The target was an integral membrane protein from Hypocreomycetidae, possibly a single domain of it.

Target sequence: MASRLFFDPLVALRAAPLVSSTCSLLFAWDQHFFLGLLNRPENRPHSRPLLRSYFSSFFRRALPFVVVTIAASTWLGIGNLYARPDALVASSSLRWYAAGSALAAAHLLYVPAIAPSCRALICADGPAAGADDDVNAYLDDWLTVNARRMLTVDLAAWAAFVVAVTRSLPHSRVRE

Starting binder sequence: GPSPSEIAAAPMGYLEYLLKNDDVLEILVEGYEDELDAMIDAAGMGDLSDAERHAKKKELVKEMMLEAGRAAL

In silico complex, binder last:
């Protein structure tokens, strides 16, 4: 017999991809905000000599969190499609879990767009790298793609899970 | 919705998609370069040209990541 003294595991599963997608979205905003400060006109001359090492350290430390939260959103979202799916169809929430899962996974579709600037920032001898490289320009490119990714697929995944979760809850179904 | 077999295959498909991108492989080689150099030296491949050595590092890091992905499943 499962010990369920504190919460319903199904309710936890319903909410889980909203939690993970909120973490992804907030972290994408934090990445953009704090890295963007390095490129402010008042900071740009001071950040230039350290930016390559700073971004390399950021990338190595941030990547596991991004991968885990995107994977959690994708797989927990998909997991919901197989946990009492008739209830989700009845509440019109199944398609929103499916959409949220696809949009969370679509974060990875930005890899061809963002990887070149990542490489230019991290790898001193890459095709875009040189002895006098403007590393702040590479960060501008990265920030542009990151903002585009955040405001499209990351935000849309989060919004889809908001709708999915709110429709799957008993009292929210009264509005339907 | 997707079949159970499609769902089971999707995480490795994402990893394979990522590992087809040359910029991703270059980033990974840079991050694991000391370990990759040690692997090449341990395998007795010390006489490779710089270009051949670099291509081998990309091959090795790709296999490392695929193996880690299979182990995680």
């Amino acid at each position: 017999m499962a010990s369920r003294l504190f919460f319903d595991p199904l309710v936890a599963l319903r909410a889980a991809p909203l939690v993970s997608s909120t973490c992804s979205l907030l972290f994408a905003w934090d990445q953009h905000f704090f890295l963007g400060l390095l490129n402010r006109p008042e900071n740009r001359p001071h950040s230039r000599p350290l930016l390559r090492s700073y971004f390399s350290s950021f990338f190595r430390r941030a990547l596991p969190f991004v991968v885990v939260t995107i994977a959690a959103s994708t797989w927990l979202g998909i997991g919901n499609l197989y946990a009492r799916p008739d209830a989700l169809v009845a509440s019109s929430s199944l398609r929103w879990y499916a959409a949220g899962s696809a949009l969370a996974a679509a974060h990875l579709l930005y890899v061809p767009a963002i990887a070149p600037s990542c490489r230019a920032l991290i790898c001193a001898d890459g095709p875009a790298a040189g002895a006098d490289d403007d590393v702040n320009a590479y960060l501008d490119d990265w920030l542009t793609v990151n903002a585009r990714r955040m405001l499209t697929v990351d935000l849309a995944a989060w919004a889809a899970f908001v709708v999915a979760v709110t429709r799957s809850l008993p009292h929210s179904r009264v509005r339907e | 919705g997707p079949s159970p077999s499609e769902i089971a295959a999707a995480p490795m498909g994402y990893l394979e998609y990522l590992l087809k991108n040359d910029d991703v492989l270059e980033i990974l080689v840079e991050g694991y370069e000391d370990e990759l150099d040690a692997m090449i030296d341990a395998a007795g491949m010390g006489d490779l040209s710089d270009a051949e050595r670099h291509a081998k590092k990309k091959e090795l890091v790709k296999e490392m990541m695929l193996e880690a992905g299979r182990a995680a499943l």

Every structure and binding outcome here was computed, so each is a prediction and none a measurement.

The first candidate, I7V, shortened a side chain in the binder's first helix that had no steady contact with the target. The variant was predicted to engage about as strongly as the starting design, which remained the current lead. Val7 made no lasting contact either.

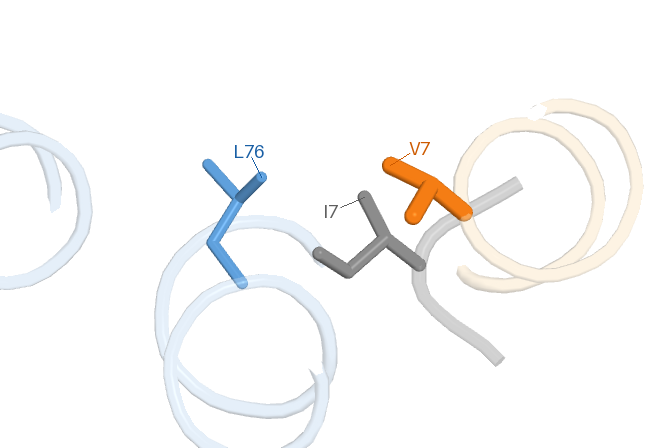
I7V near target Leu76, with the old side chain in gray, the new one in orange and target residues in blue. These views use one predicted model apiece and draw its polar contacts as dashes; the text follows the consensus of the predictions, so the two can differ.

D23Q altered the binder's second helix, where Asp23 lay against target Ala115 and Arg119 and formed a salt bridge with the arginine. It was a predicted downgrade to binding. The variant could not be placed reliably on the target. Glutamine is neutral, so losing the negative charge beside Arg119 may have been the cost.

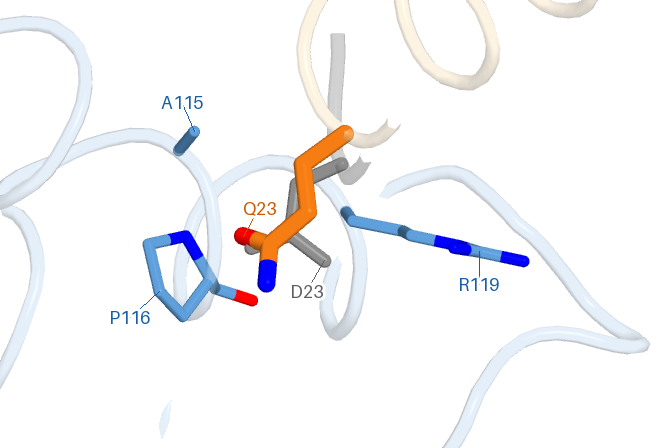
D23Q with target Ala115, Pro116 and Arg119.

P2S+Y17F+D23T replaced binder Pro2, which grazed target Tyr82, Tyr17, which rested on target Leu108, and the salt-bridging Asp23. Predicted binding was weaker, with no dependable pose. The charge at position 23 was again missing, but the three changes could not be judged separately.

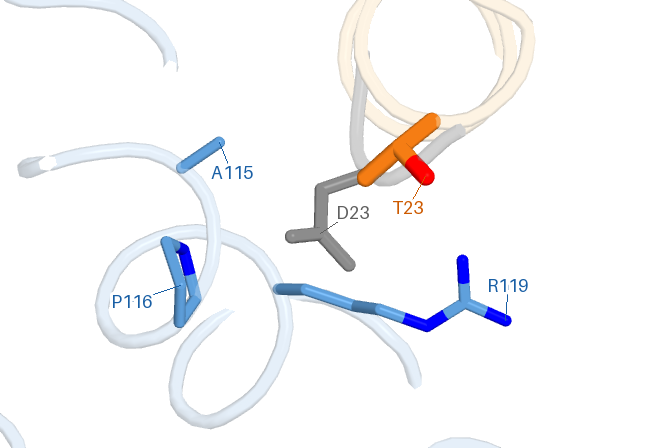
D23T with target Ala115, Pro116 and Arg119.

I27F changed a binder residue nestled among target Phe59, Cys118, Arg119 and Ile122. Against the current lead, it was predicted to make a poorer binder. Its placement was uncertain. Both side chains are hydrophobic, so the rigid ring was probably too large or the wrong shape for this site.

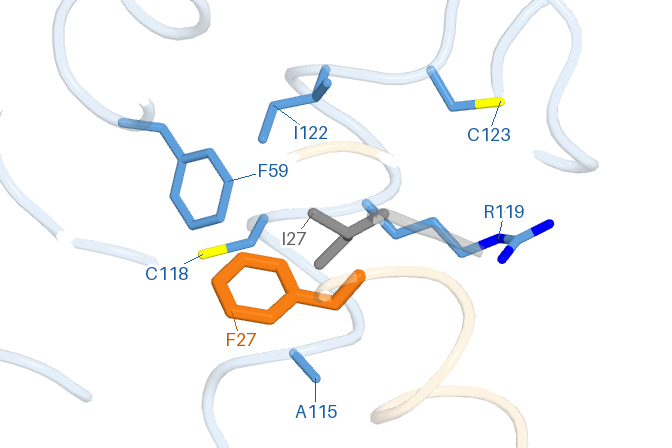
I27F amid target Phe59, Ala115, Cys118, Arg119, Ile122 and Cys123.

D23Y put an aromatic ring in place of the aspartate paired with target Arg119. Engagement was expected to be impaired, and no trustworthy pose emerged. Like glutamine, tyrosine can form hydrogen bonds but is uncharged, again suggesting that the acid mattered.

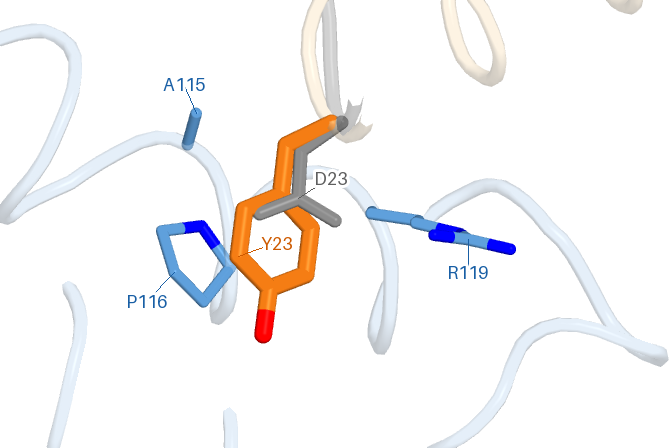
D23Y overlaid on the earlier pose, with target Ala115, Pro116 and Arg119.

P4R introduced a positive charge early in the binder's first helix, where Pro4 had no stable contact with the target. The computed verdict was inconsequential. Arg4 found no partner, which likely explained the indifference.

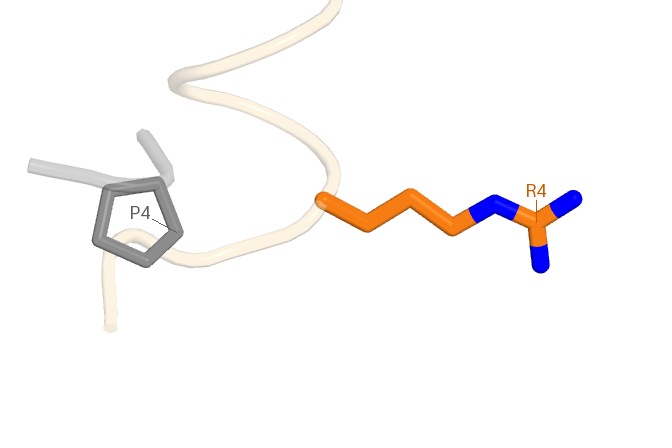
P4R, with no target residue close enough to be drawn.

I27Y returned to the binder isoleucine held among target Phe59, Cys118, Arg119 and Ile122. The variant was predicted to engage less strongly than the current lead. It had no well-defined pose. Together with phenylalanine, this suggested that the site suited a branched aliphatic side chain better than a ring.

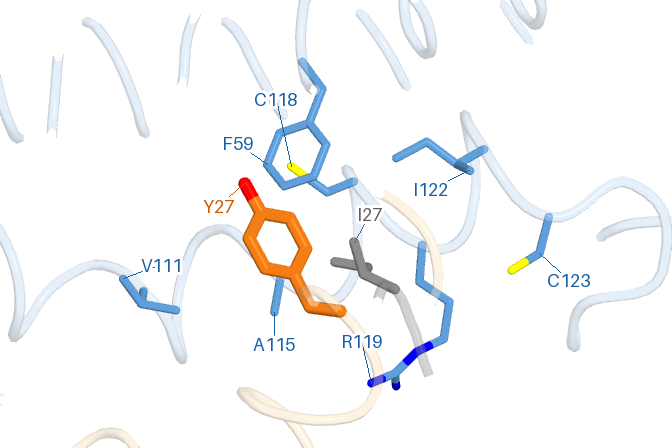
I27Y amid target Phe59, Val111, Ala115, Cys118, Arg119, Ile122 and Cys123.

L18N+N21P+I27Y combined the same tyrosine with changes to binder Leu18, which leaned on target Val111, and the loop residue Asn21, which brushed target Val111, Pro112 and Ala115. The set was a predicted downgrade, and its position on the target was unresolved. I27Y had been unfavorable alone, so little could be learned about its companions.

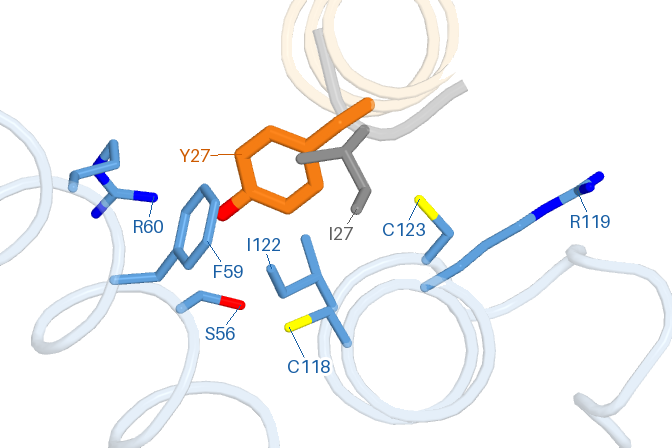
I27Y from the triple variant, overlaid on the earlier pose, with target Ser56, Phe59, Arg60, Cys118, Arg119, Ile122 and Cys123.

L18E swapped the binder leucine touching target Val111 for an acid. Binding was modelled as weaker, without a reliable pose. A charged group gives up favorable interactions with water when pressed against a nonpolar surface, so this patch probably needed a hydrophobic partner.

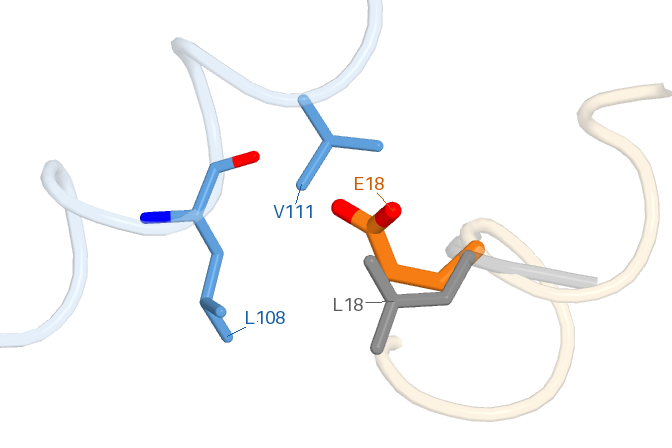
L18E overlaid on the earlier pose, with target Leu108 and Val111.

E30F replaced a binder glutamate that touched target Cys123 and sat near the like charge of target Asp125. It was predicted to make a far better binder and became the current lead. Phe30 settled against target Ser56, Phe59, Arg60 and Ile122, with a backbone hydrogen bond to Arg60. The pose shifted as well. Binder Tyr14 gained a hydrogen bond to the backbone of target Leu108 and contact with Leu109, binder Leu18 reached target Pro112, and binder Pro11 left target Trp75. Relieving the charge repulsion and burying a ring probably both contributed.

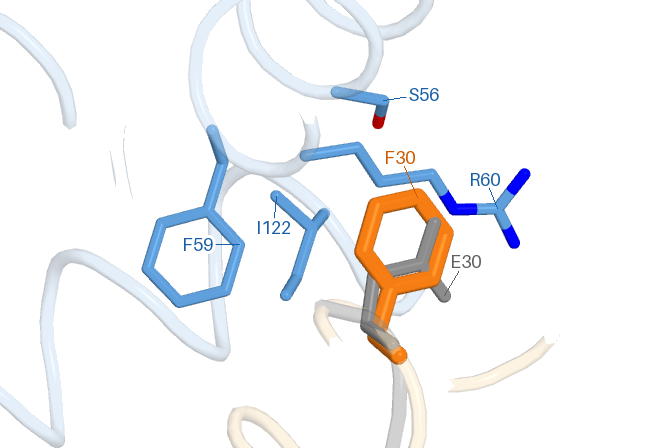
E30F with target Ser56, Phe59, Arg60 and Ile122, the old binder overlaid on the new pose.

E33Q, made on this new lead, neutralized a binder glutamate that formed a salt bridge with target Arg60. Engagement was expected to be preserved, and the change was not kept. Gln33 had no steady contact, and binder Tyr32 lost target Leu63. Meanwhile, binder Asp23 reached target Pro116 and Glu26 formed a salt bridge with target Arg119. Either the Arg60 bridge was worth little or these gains offset it.

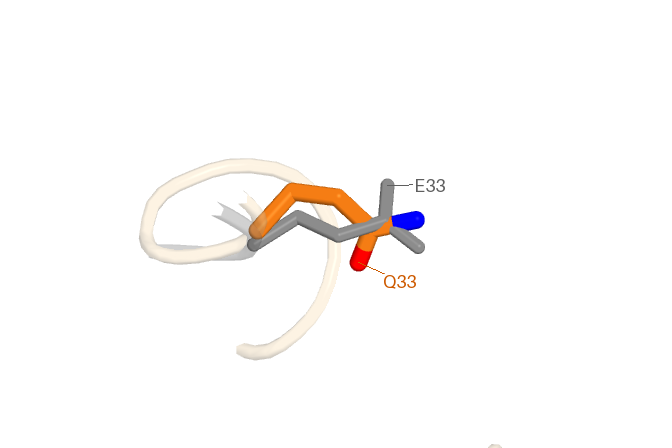
E33Q, with no target residue close enough to be drawn.

E16K+N21D+R70K changed three binder residues that had no persistent target contact in the current lead. The computed verdict was neutral, so the lead stood. Asp21 only skimmed target Pro112, both lysines stayed free of the target, and binder Asp23 picked up target Pro116. The changes were probably too peripheral to matter.

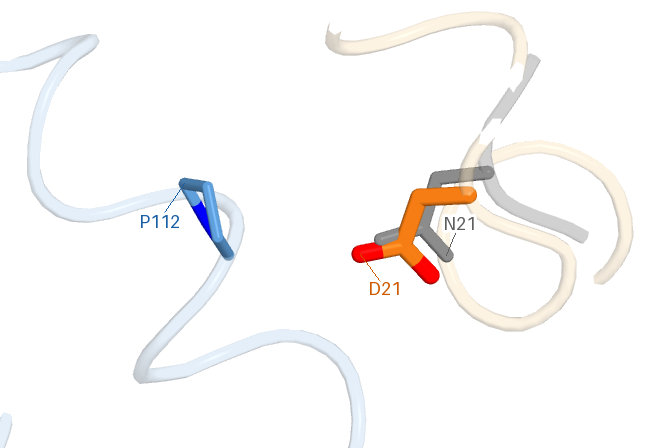
N21D beside target Pro112.

L28P placed a proline within the binder's second helix, where Leu28 only lightly touched target Leu63. The variant was predicted to engage far less strongly than the current lead, and it could not be positioned with confidence. So faint a contact hardly explained the loss. More likely proline, which lacks a backbone amide hydrogen, disrupted the helix that carried much of the interface.

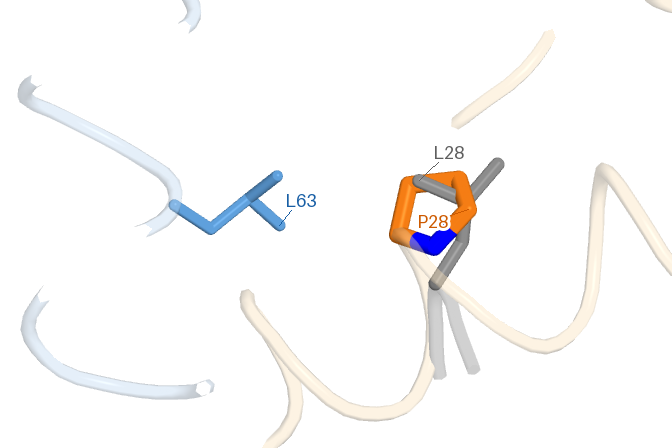
L28P beside target Leu63.

E26R+G31R+Y32P altered the same helix. Binder Glu26 lay against target Arg119, Gly31 grazed target Phe59, Arg60 and Leu63, and Tyr32 rested on Leu63. This was a large predicted downgrade, with no credible pose. The new arginines might have repelled target Arg119 and Arg60, and the proline might have bent the helix, but no single cause was isolated.

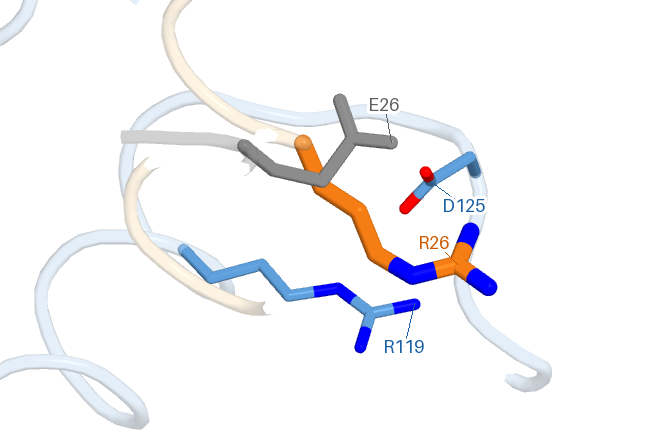
E26R with target Arg119 and Asp125.

P11A changed a proline in the binder's first helix that had lacked steady target contact since the pose shifted. Predicted binding was stronger, and the variant became the current lead. Ala11 made no steady contact either, although binder Asp23 gained target Pro116. That contact had also appeared in neutral candidates, so the contacts did not explain the gain. Alanine may simply have favored the helix.

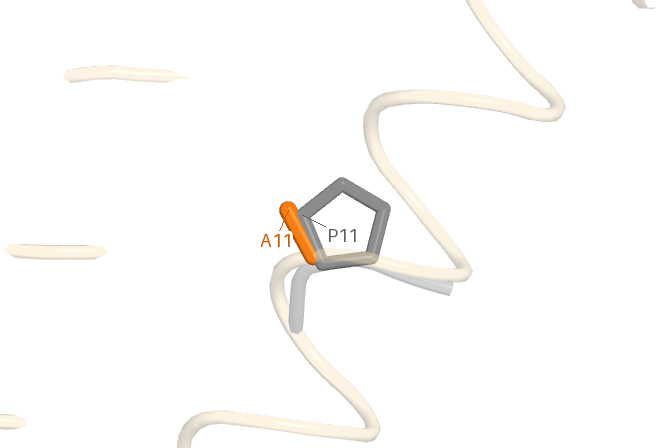
P11A, with no target residue close enough to be drawn.

D23E+E26W+G31L was built on the design carrying E30F and P11A. Binder Asp23 touched target Ala115, Pro116 and Arg119, both it and Glu26 formed salt bridges with Arg119, and Gly31 lay at the fringe of target Phe59, Arg60 and Leu63. The set was predicted to make a better binder and became the current lead. Glu23 kept the aspartate's neighbors and charge, though not its salt bridge. Trp26 lay against target Arg119 and Cys123, and Leu31 against target Phe59 and Leu63. Elsewhere, binder Phe30 lost target Phe59, Tyr32 lost Leu63, and Glu33 lost its bridge to Arg60. Added nonpolar packing plausibly outweighed the lost bridges, but no one change could take the credit.

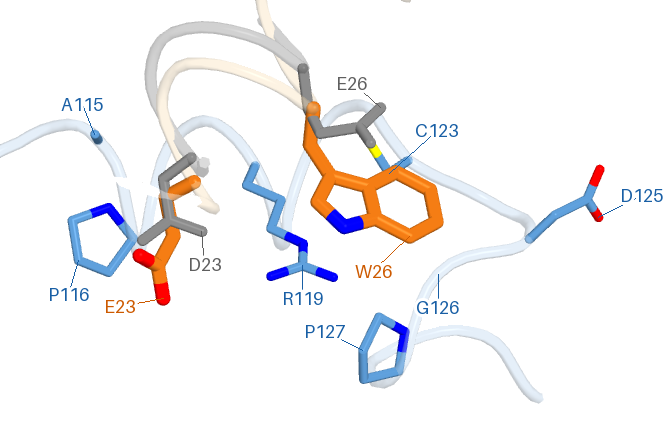
D23E and E26W with target Ala115, Pro116, Arg119, Cys123, Asp125, Gly126 and Pro127.

The best design overall thus carried P11A+D23E+E26W+E30F+G31L. It was predicted to bind far better than the start, with a confidently modelled interface.

Final binder sequence: GPSPSEIAAAAMGYLEYLLKNDEVLWILVFLYEDELDAMIDAAGMGDLSDAERHAKKKELVKEMMLEAGRAAL

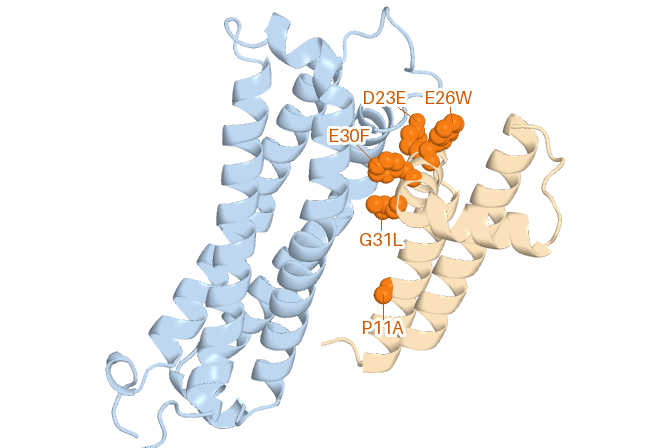
The final complex, with the target in pale blue, the binder in pale orange and side chains that differ from the start as orange spheres.

The predictions favored a binder whose second helix covered the target with well-fitted hydrophobic side chains. Binder position 27 preferred isoleucine, set among target Phe59, Ala115, Cys118, Arg119 and Ile122. Phenylalanine at 30, against target Ser56, Arg60 and Ile122, gave the largest predicted gain. Tryptophan at 26 and leucine at 31 extended this surface, though they were favored only as part of a set.

Around target Arg119, the predictions favored acids, with binder Asp22 supplying the salt bridge and aspartate or glutamate at 23. In the first helix, binder Tyr14 met target Leu108 and Leu109, Leu18 offered a nonpolar face to target Val111 and Pro112, and alanine was preferred to proline at 11. The predictions argued against aromatic rings at 27, uncharged replacements at 23, an acid at 18, a glutamate at 30 near target Asp125, and proline within the second helix.